User: One tyrosine, on a strand of a DUF3219 family protein from Bacillales, meets two heavy-chain loops of my antibody Fv at once. That protein is the target: MAKQVILNGNRIDVYNYKEETVAEKGEQAIHLSFDFKVSHQEYHDITTLLYDLYFDVSVPEDALEFRGMIDKYYTSLTNLYEEDAVGEFHLELKETDGEED

The starting Fv is: VH: EVQLVESGGGLVQPGRSLRLSCTTSGFTNPLSTDSWFRQAPGKGLEWVGFIRDKAAGYTAEYAAFVKGRFTISRDDSRSIAYLQMTSLKPEDTAVYYCSRIHTFQPSFEYWGQGTLVTVSS VL: DILMTQTPLSLSVTPGQPASISCKSSQSIVNEFGVTRLYWYLQKPGQSPQLLIYEVSKRASGVPERFSGSGSGTDFTLKIRRVEAEDVGVYYCMQALETSYTFGQGTKVEIK

In silico complex, binder last:
Amino acid sequence: MAKQVILNGNRIDVYNYKEETVAEKGEQAIHLSFDFKVSHQEYHDITTLLYDLYFDVSVPEDALEFRGMIDKYYTSLTNLYEEDAVGEFHLELKETDGEED
Amino acid sequence: EVQLVESGGGLVQPGRSLRLSCTTSGFTNPLSTDSWFRQAPGKGLEWVGFIRDKAAGYTAEYAAFVKGRFTISRDDSRSIAYLQMTSLKPEDTAVYYCSRIHTFQPSFEYWGQGTLVTVSS
Amino acid sequence: DILMTQTPLSLSVTPGQPASISCKSSQSIVNEFGVTRLYWYLQKPGQSPQLLIYEVSKRASGVPERFSGSGSGTDFTLKIRRVEAEDVGVYYCMQALETSYTFGQGTKVEIK
């Protein structure tokens, strides 16, 4: 059941994956929504990646590639006193025409 | 370079309202948190509240002493954050600072110079 | 609200000697990713606060190596290995969890 999303060449194992194509006046725009777990050791690498805002997005299982940006995000709360607690990100990406300088 | 400039401070009577503005320049990443802090004359720093970016839903958090009297908002098209203060009390007298931090890169944090609010009869 | 308690509140130091400031939180300030959200600031006379240390022990850009942060759980320490005249001012710890921020009372550092 593992699904992968690749952001700027960085592979992320995701769940609750949803892919939607929104049509507006003959234009099609891809929207992705998914969750992923981030361990304590991965946190810095993930936040560094998300700071880029814009991504070359690849979903190999769907043969999908597009240029996207962060549209919505949030994190889920976990039990902060647990030694093995794992944080989760929810991320929504929307297709964009290009990257702003 | 990134610059933050507060404005709108001044002398105001108790019970009145005042809106502070924080104009940001040189900051390009929209994933940011805008905060307001204050410092009463001769006292320590105190957090007032913050507002998250658009992708996080523009949600805001406030210090307990605010008790619904202050509202933080932001206008990203103008690069301005606001602190709307109502029902002002003498204990709200302070220098008010705005601050902005990148949501995912906390190693850089930017502060304005502060604006003085005096609440007195 | 999470209470942050600093000790001492005032510190007079001979130039070139070490200084140590303690900060204690009333509860855990570790977020869901295991990151301890403890920050240190310096406010020099007549200036806005400036960030020194983030996430317990990481120096902000441009901060001299003589500043170091440490700690775990609810007990945290800022150390200045050799105090210089430019280090005078008020030092604050702050917790910065996603739902609220709270400062300690401040520690005034002076050169004697």

Model: Every structure here, and every gain, loss or tie, is a computational estimate rather than a measurement. That tyrosine is Tyr73, numbering sequentially along each chain. Binder residues carry HC or LC, for heavy or light chain; the rest are the target's.

User: LC Phe33, in CDR-L1, rests against Val38, Tyr43, Thr75, Gly87, Glu88 and Phe89, and its backbone hydrogen-bonds to His40. Would LC phenylalanine 33 to serine outcompete the starting design?

Model: No, it is predicted to lose badly. No reliable binding pose emerges, probably because serine leaves a largely nonpolar pocket empty.

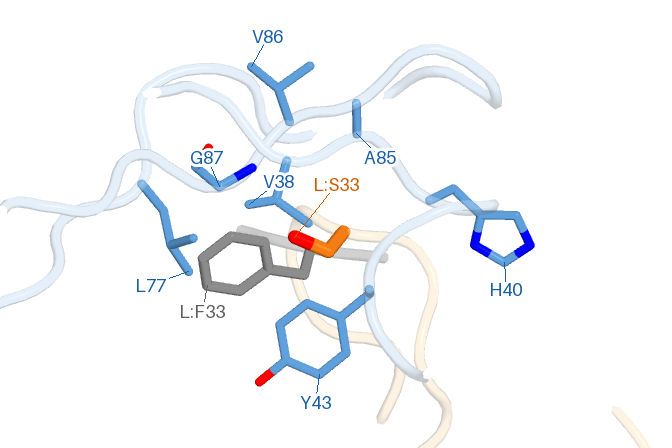
LC phenylalanine 33 to serine near Val38, His40 and Tyr43, with the old side chain gray, the new one orange and target residues blue. Here and below, any dashes link polar atoms that lie close in one sampled model; the discussion ignores those that don't recur across predictions.

User: HC Ala55, in CDR-H2, lies against Tyr73, and their backbones hydrogen-bond. Does HC alanine 55 to leucine make a better binder?

Model: No, a far poorer one is predicted, with no convincing pose. Backbones this close may leave little room for leucine.

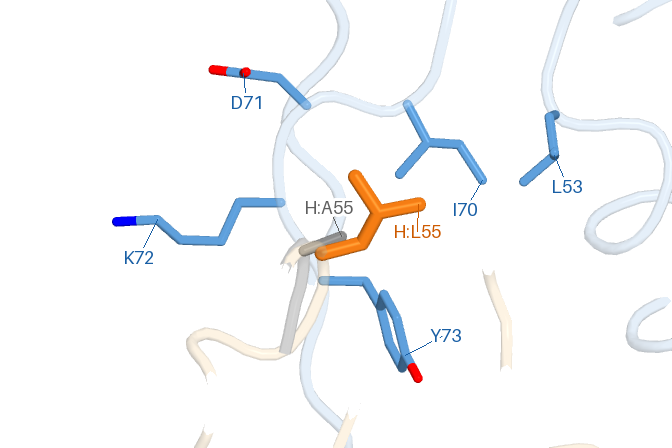
HC alanine 55 to leucine near Ile70, Asp71, Lys72 and Tyr73.

User: If we make LC phenylalanine 33 to isoleucine, in the pocket by Val38 and Phe89, do we lose affinity?

Model: Yes, predicted affinity falls. Isoleucine keeps only Tyr43. LC Glu32 trades Gly87 for Thr78 and Asn79, and HC Phe104 loses Phe89. A branched hydrophobic group apparently cannot fill the ring's space.

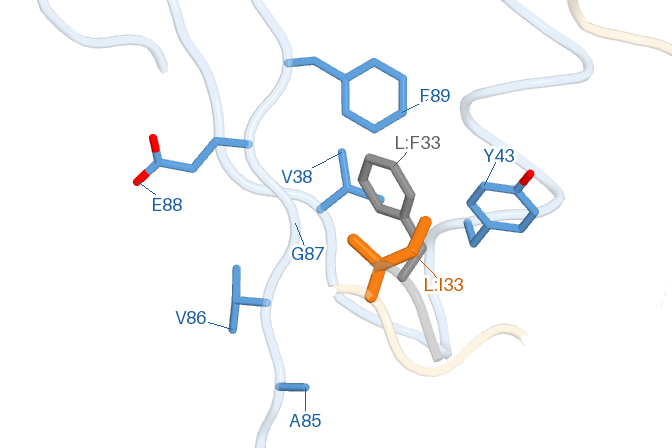
LC phenylalanine 33 to isoleucine near Val38, Tyr43 and Phe89.

User: HC Phe104, in CDR-H3, nestles among Thr47, Leu50, Tyr73 and Phe89. True or false: HC phenylalanine 104 to glutamate would boost affinity.

Model: False; computed affinity drops sharply, and the pose becomes uncertain. Burying a charge in this greasy hollow between helix and strands is probably costly.

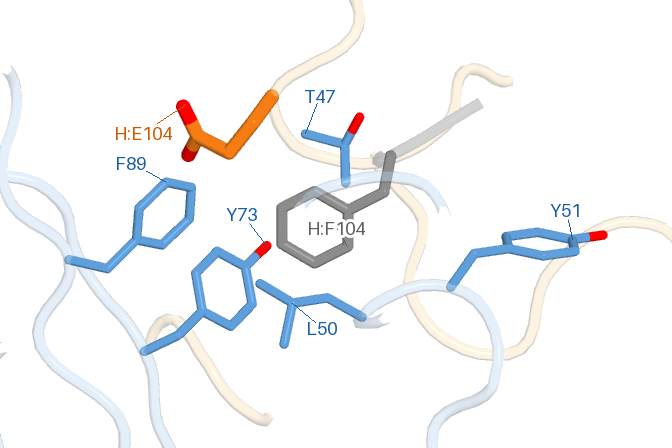
HC phenylalanine 104 to glutamate, laid onto the earlier pose, near Leu50, Tyr73 and Phe89.

User: Is HC phenylalanine 104 to serine, in the same hollow, likely to harm binding?

Model: Yes, it is expected to be very harmful. No dependable pose forms even without the charge, suggesting that the missing ring itself matters.

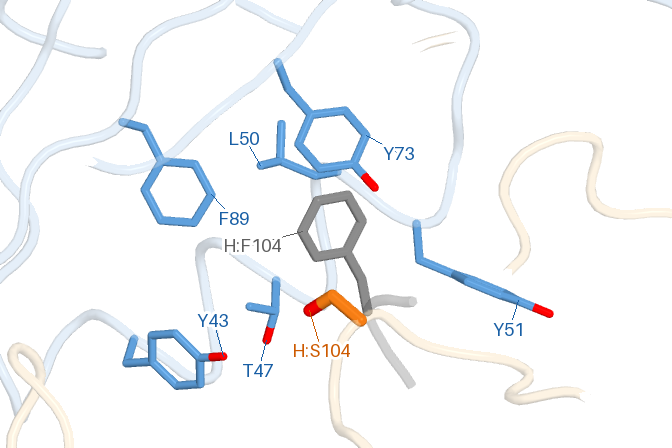
HC phenylalanine 104 to serine, laid onto the earlier pose, near Thr47, Leu50 and Phe89.

User: Would HC phenylalanine 104 to glycine outcompete the current lead at that spot?

Model: No, it is predicted to lose heavily, again without a settled pose. Glycine presumably vacates the hollow and loosens the loop.

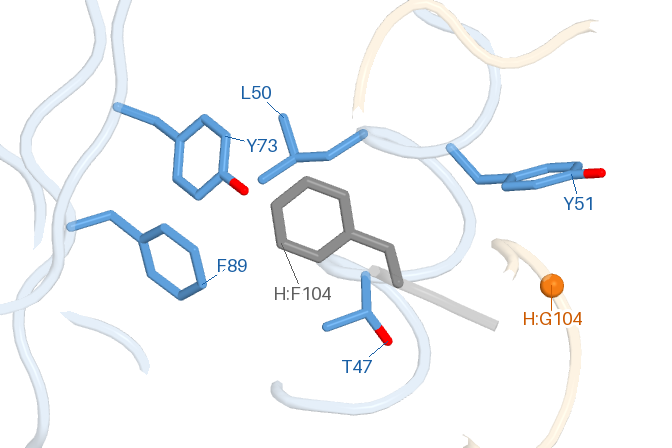
HC phenylalanine 104 to glycine, laid onto the earlier pose, near Leu50, Tyr73 and Phe89.

User: Next door, HC Gln105 leans on Tyr51. Is the HC glutamine 105 to isoleucine mutant the better binder?

Model: No, it is modelled as much poorer, with no trustworthy pose. Branching close to the backbone may strain CDR-H3, though the contacts do not settle this.

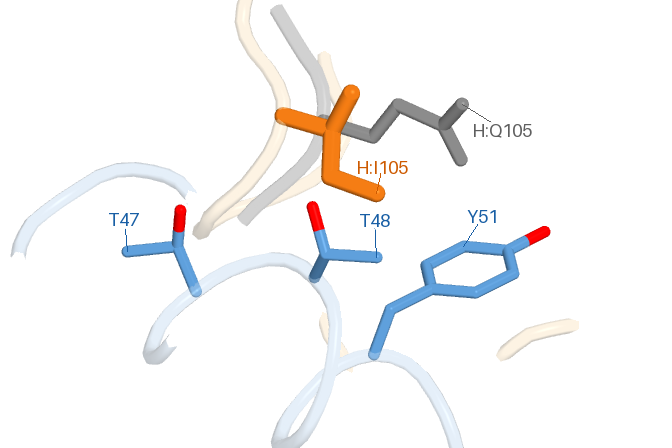
HC glutamine 105 to isoleucine near Thr47, Thr48 and Tyr51.

User: Does LC phenylalanine 33 to tryptophan, in the pocket by Val38 and Tyr43, cost affinity?

Model: Yes, predicted affinity declines. Tryptophan keeps most of the packing but loses Glu88 and the His40 hydrogen bond, while LC Glu32 loses its backbone bond to Gly87. The larger ring seems to nudge the loop out of place.

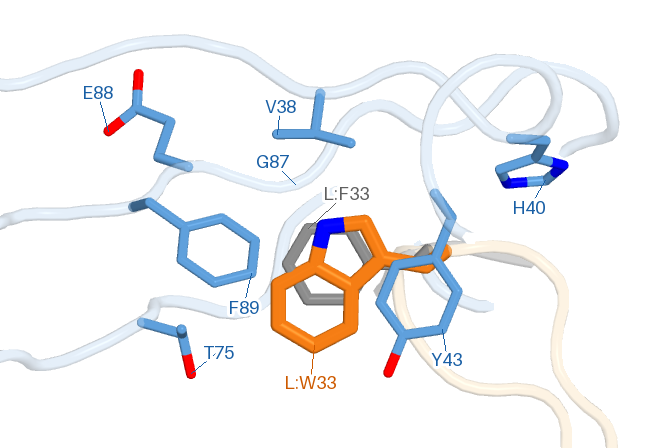
LC phenylalanine 33 to tryptophan near Val38, His40, Tyr43 and Phe89.

User: True or false: LC phenylalanine 33 to glutamine, in that same pocket, would raise affinity.

Model: False; expected affinity plunges, and no clear pose remains. Both polar replacements fare worse than both hydrophobic ones, suggesting that the pocket needs nonpolar bulk as well as the ring's shape.

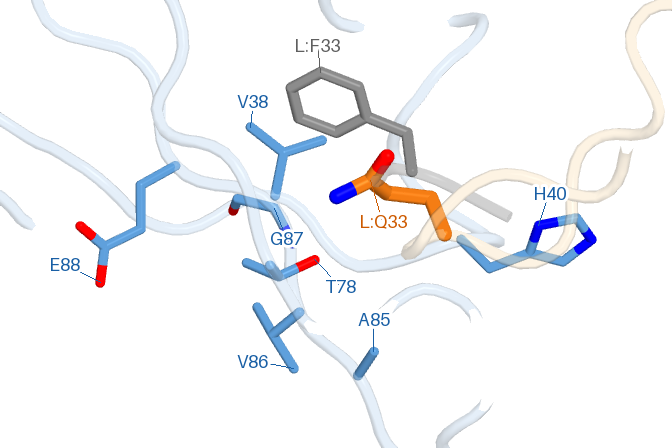
LC phenylalanine 33 to glutamine, laid onto the earlier pose, near Val38, His40 and Gly87.

User: LC Val35, also in CDR-L1, touches Tyr43. Is LC valine 35 to isoleucine likely to be harmful?

Model: No, it is predicted to be neutral, so valine stays. Isoleucine still meets Tyr43, though LC Glu32 loses its packing against Gly87. The extra carbon seems to add little.

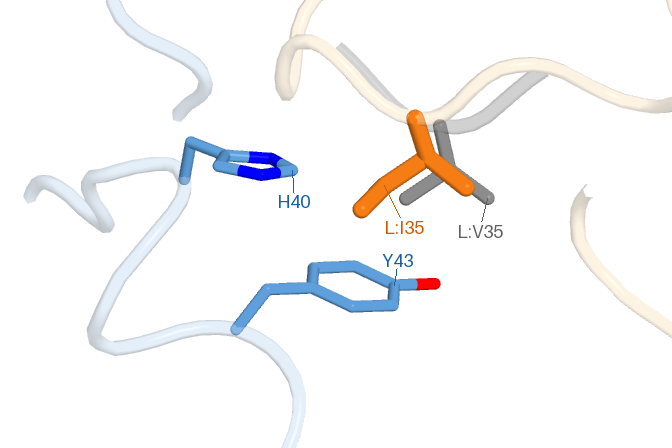
LC valine 35 to isoleucine near His40 and Tyr43.

User: LC Glu32 hydrogen-bonds to Thr75 and lies against Gly87, bonded backbone to backbone. Would LC glutamate 32 to serine outcompete the current lead?

Model: No, it is expected to lose by a wide margin, with no credible pose. Serine may be too short to reach Thr75 and steady the loop.

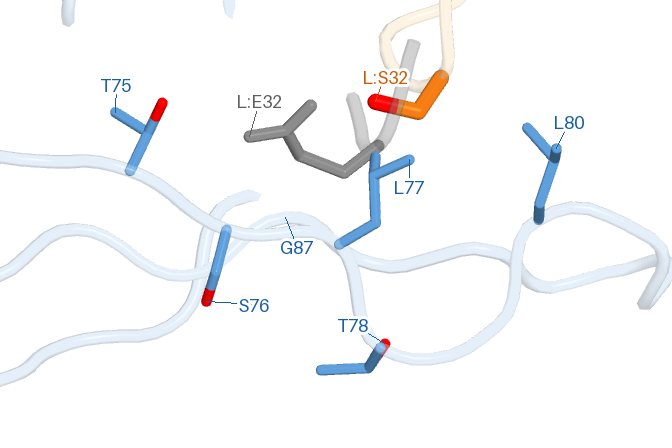
LC glutamate 32 to serine near Thr75, Ser76 and Gly87.

User: Back at the contact with Tyr51, does HC glutamine 105 to glutamate give a better binder?

Model: Yes, it is the better predicted binder and becomes the current lead. Glutamate only grazes Tyr51, but HC Leu31 now packs there, and the HC Phe104 backbone hydrogen-bonds to Tyr43 and Tyr51. Unlike isoleucine, glutamate keeps glutamine's shape, and it may let CDR-H3 seat better.

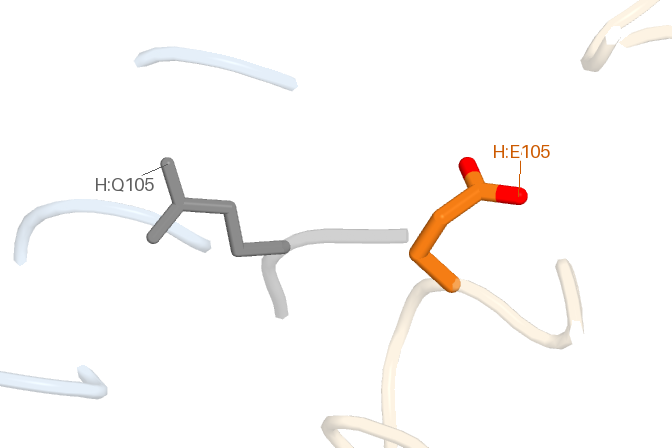
HC glutamine 105 to glutamate, with the old binder laid onto the new pose and no target residue close enough to draw.

User: With HC Glu105 in place, do we lose affinity from HC alanine 55 to leucine, at the backbone pairing with Tyr73?

Model: Yes, computed affinity again falls steeply, without a reliable pose. The likely crowding in CDR-H2 seems unrelieved by the CDR-H3 mutation.

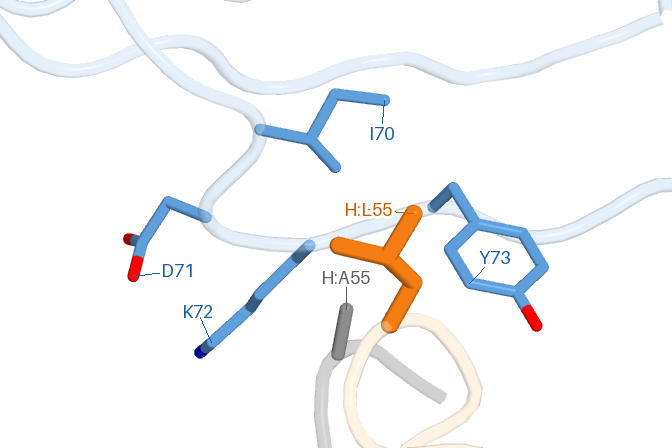
HC alanine 55 to leucine, laid onto the earlier pose, near Lys72 and Tyr73.

User: HC Ile101, in CDR-H3, has no lasting contact with the target. True or false: HC isoleucine 101 to threonine would boost affinity.

Model: True, predicted affinity goes up, and this mutant becomes the current lead, keeping HC Glu105. Threonine makes no stable contact either, so the interface does not explain the gain; an effect on loop shape is possible.

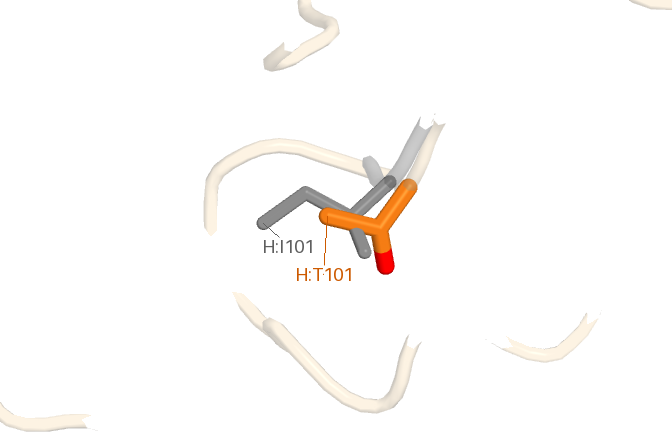
HC isoleucine 101 to threonine, with no target residue close enough to draw.

User: HC Phe104 now touches Thr47, Leu50, Tyr51, Tyr73 and Phe89, with backbone bonds to Tyr43 and Tyr51. Is HC phenylalanine 104 to lysine likely to be harmful?

Model: Yes, severely so in the predictions, which yield no firm pose. The hollow appears to reject either charge.

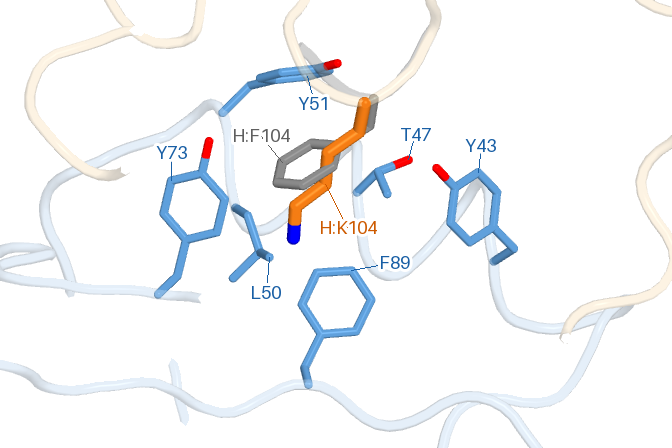
HC phenylalanine 104 to lysine, laid onto the earlier pose, near Leu50, Tyr51 and Phe89.

User: Would HC phenylalanine 104 to tyrosine, in that same setting, outcompete the current lead?

Model: No, it is predicted to lose badly. It keeps only the backbone bond to Tyr43 and the packing with Tyr73. The hollow probably has no room or partner for an added hydroxyl.

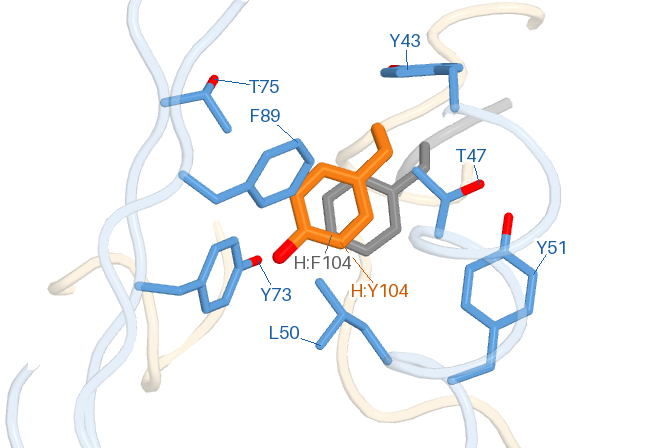
HC phenylalanine 104 to tyrosine near Tyr43, Leu50, Tyr73 and Phe89.

User: HC Thr103, in CDR-H3, sits against Tyr73. Does HC threonine 103 to serine make a better binder?

Model: Yes, it is modelled as better and becomes the current lead. Serine just brushes Tyr51 and Tyr73, and HC Leu31 loses contact with Leu50 and Tyr73. Lost contacts do not explain a gain, though dropping a methyl may ease the loop's fit.

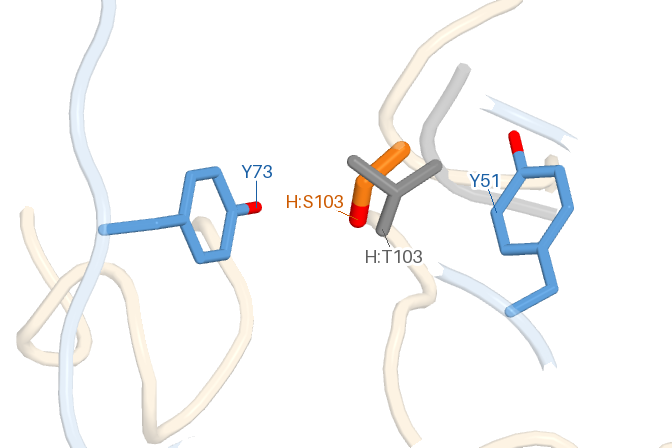
HC threonine 103 to serine near Tyr51 and Tyr73.

User: Which design is best overall?

Model: The one combining HC Thr101, Ser103 and Glu105, which has a confidently modelled interface and is predicted to bind far better than the start: VH: EVQLVESGGGLVQPGRSLRLSCTTSGFTNPLSTDSWFRQAPGKGLEWVGFIRDKAAGYTAEYAAFVKGRFTISRDDSRSIAYLQMTSLKPEDTAVYYCSRTHSFEPSFEYWGQGTLVTVSS VL: DILMTQTPLSLSVTPGQPASISCKSSQSIVNEFGVTRLYWYLQKPGQSPQLLIYEVSKRASGVPERFSGSGSGTDFTLKIRRVEAEDVGVYYCMQALETSYTFGQGTKVEIK

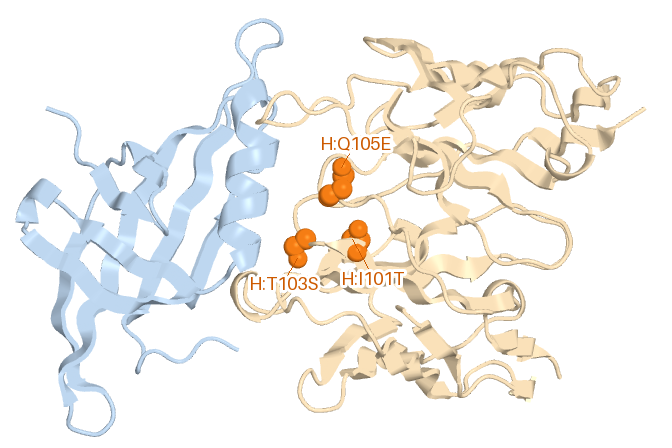
The final complex, with the target pale blue, the binder pale orange and the mutated side chains as orange spheres.

User: So what does this target want from a binder?

Model: The predictions favor two phenylalanines: HC Phe104 among Thr47, Leu50, Tyr51, Tyr73 and Phe89, and LC Phe33 by Val38, Tyr43 and Phe89. Every replacement tried scores as a loss, even other aromatics. They also favor small HC Ala55 against Tyr73 and LC Glu32 reaching Thr75, while LC position 35 accepts valine or isoleucine.

The predicted gains come from polar CDR-H3 residues that touch the target lightly or not at all: threonine at HC 101, serine at HC 103 and glutamate at HC 105. Avoid charged, polar or undersized side chains at either phenylalanine, leucine at HC 55, isoleucine at HC 105 and serine at LC 32.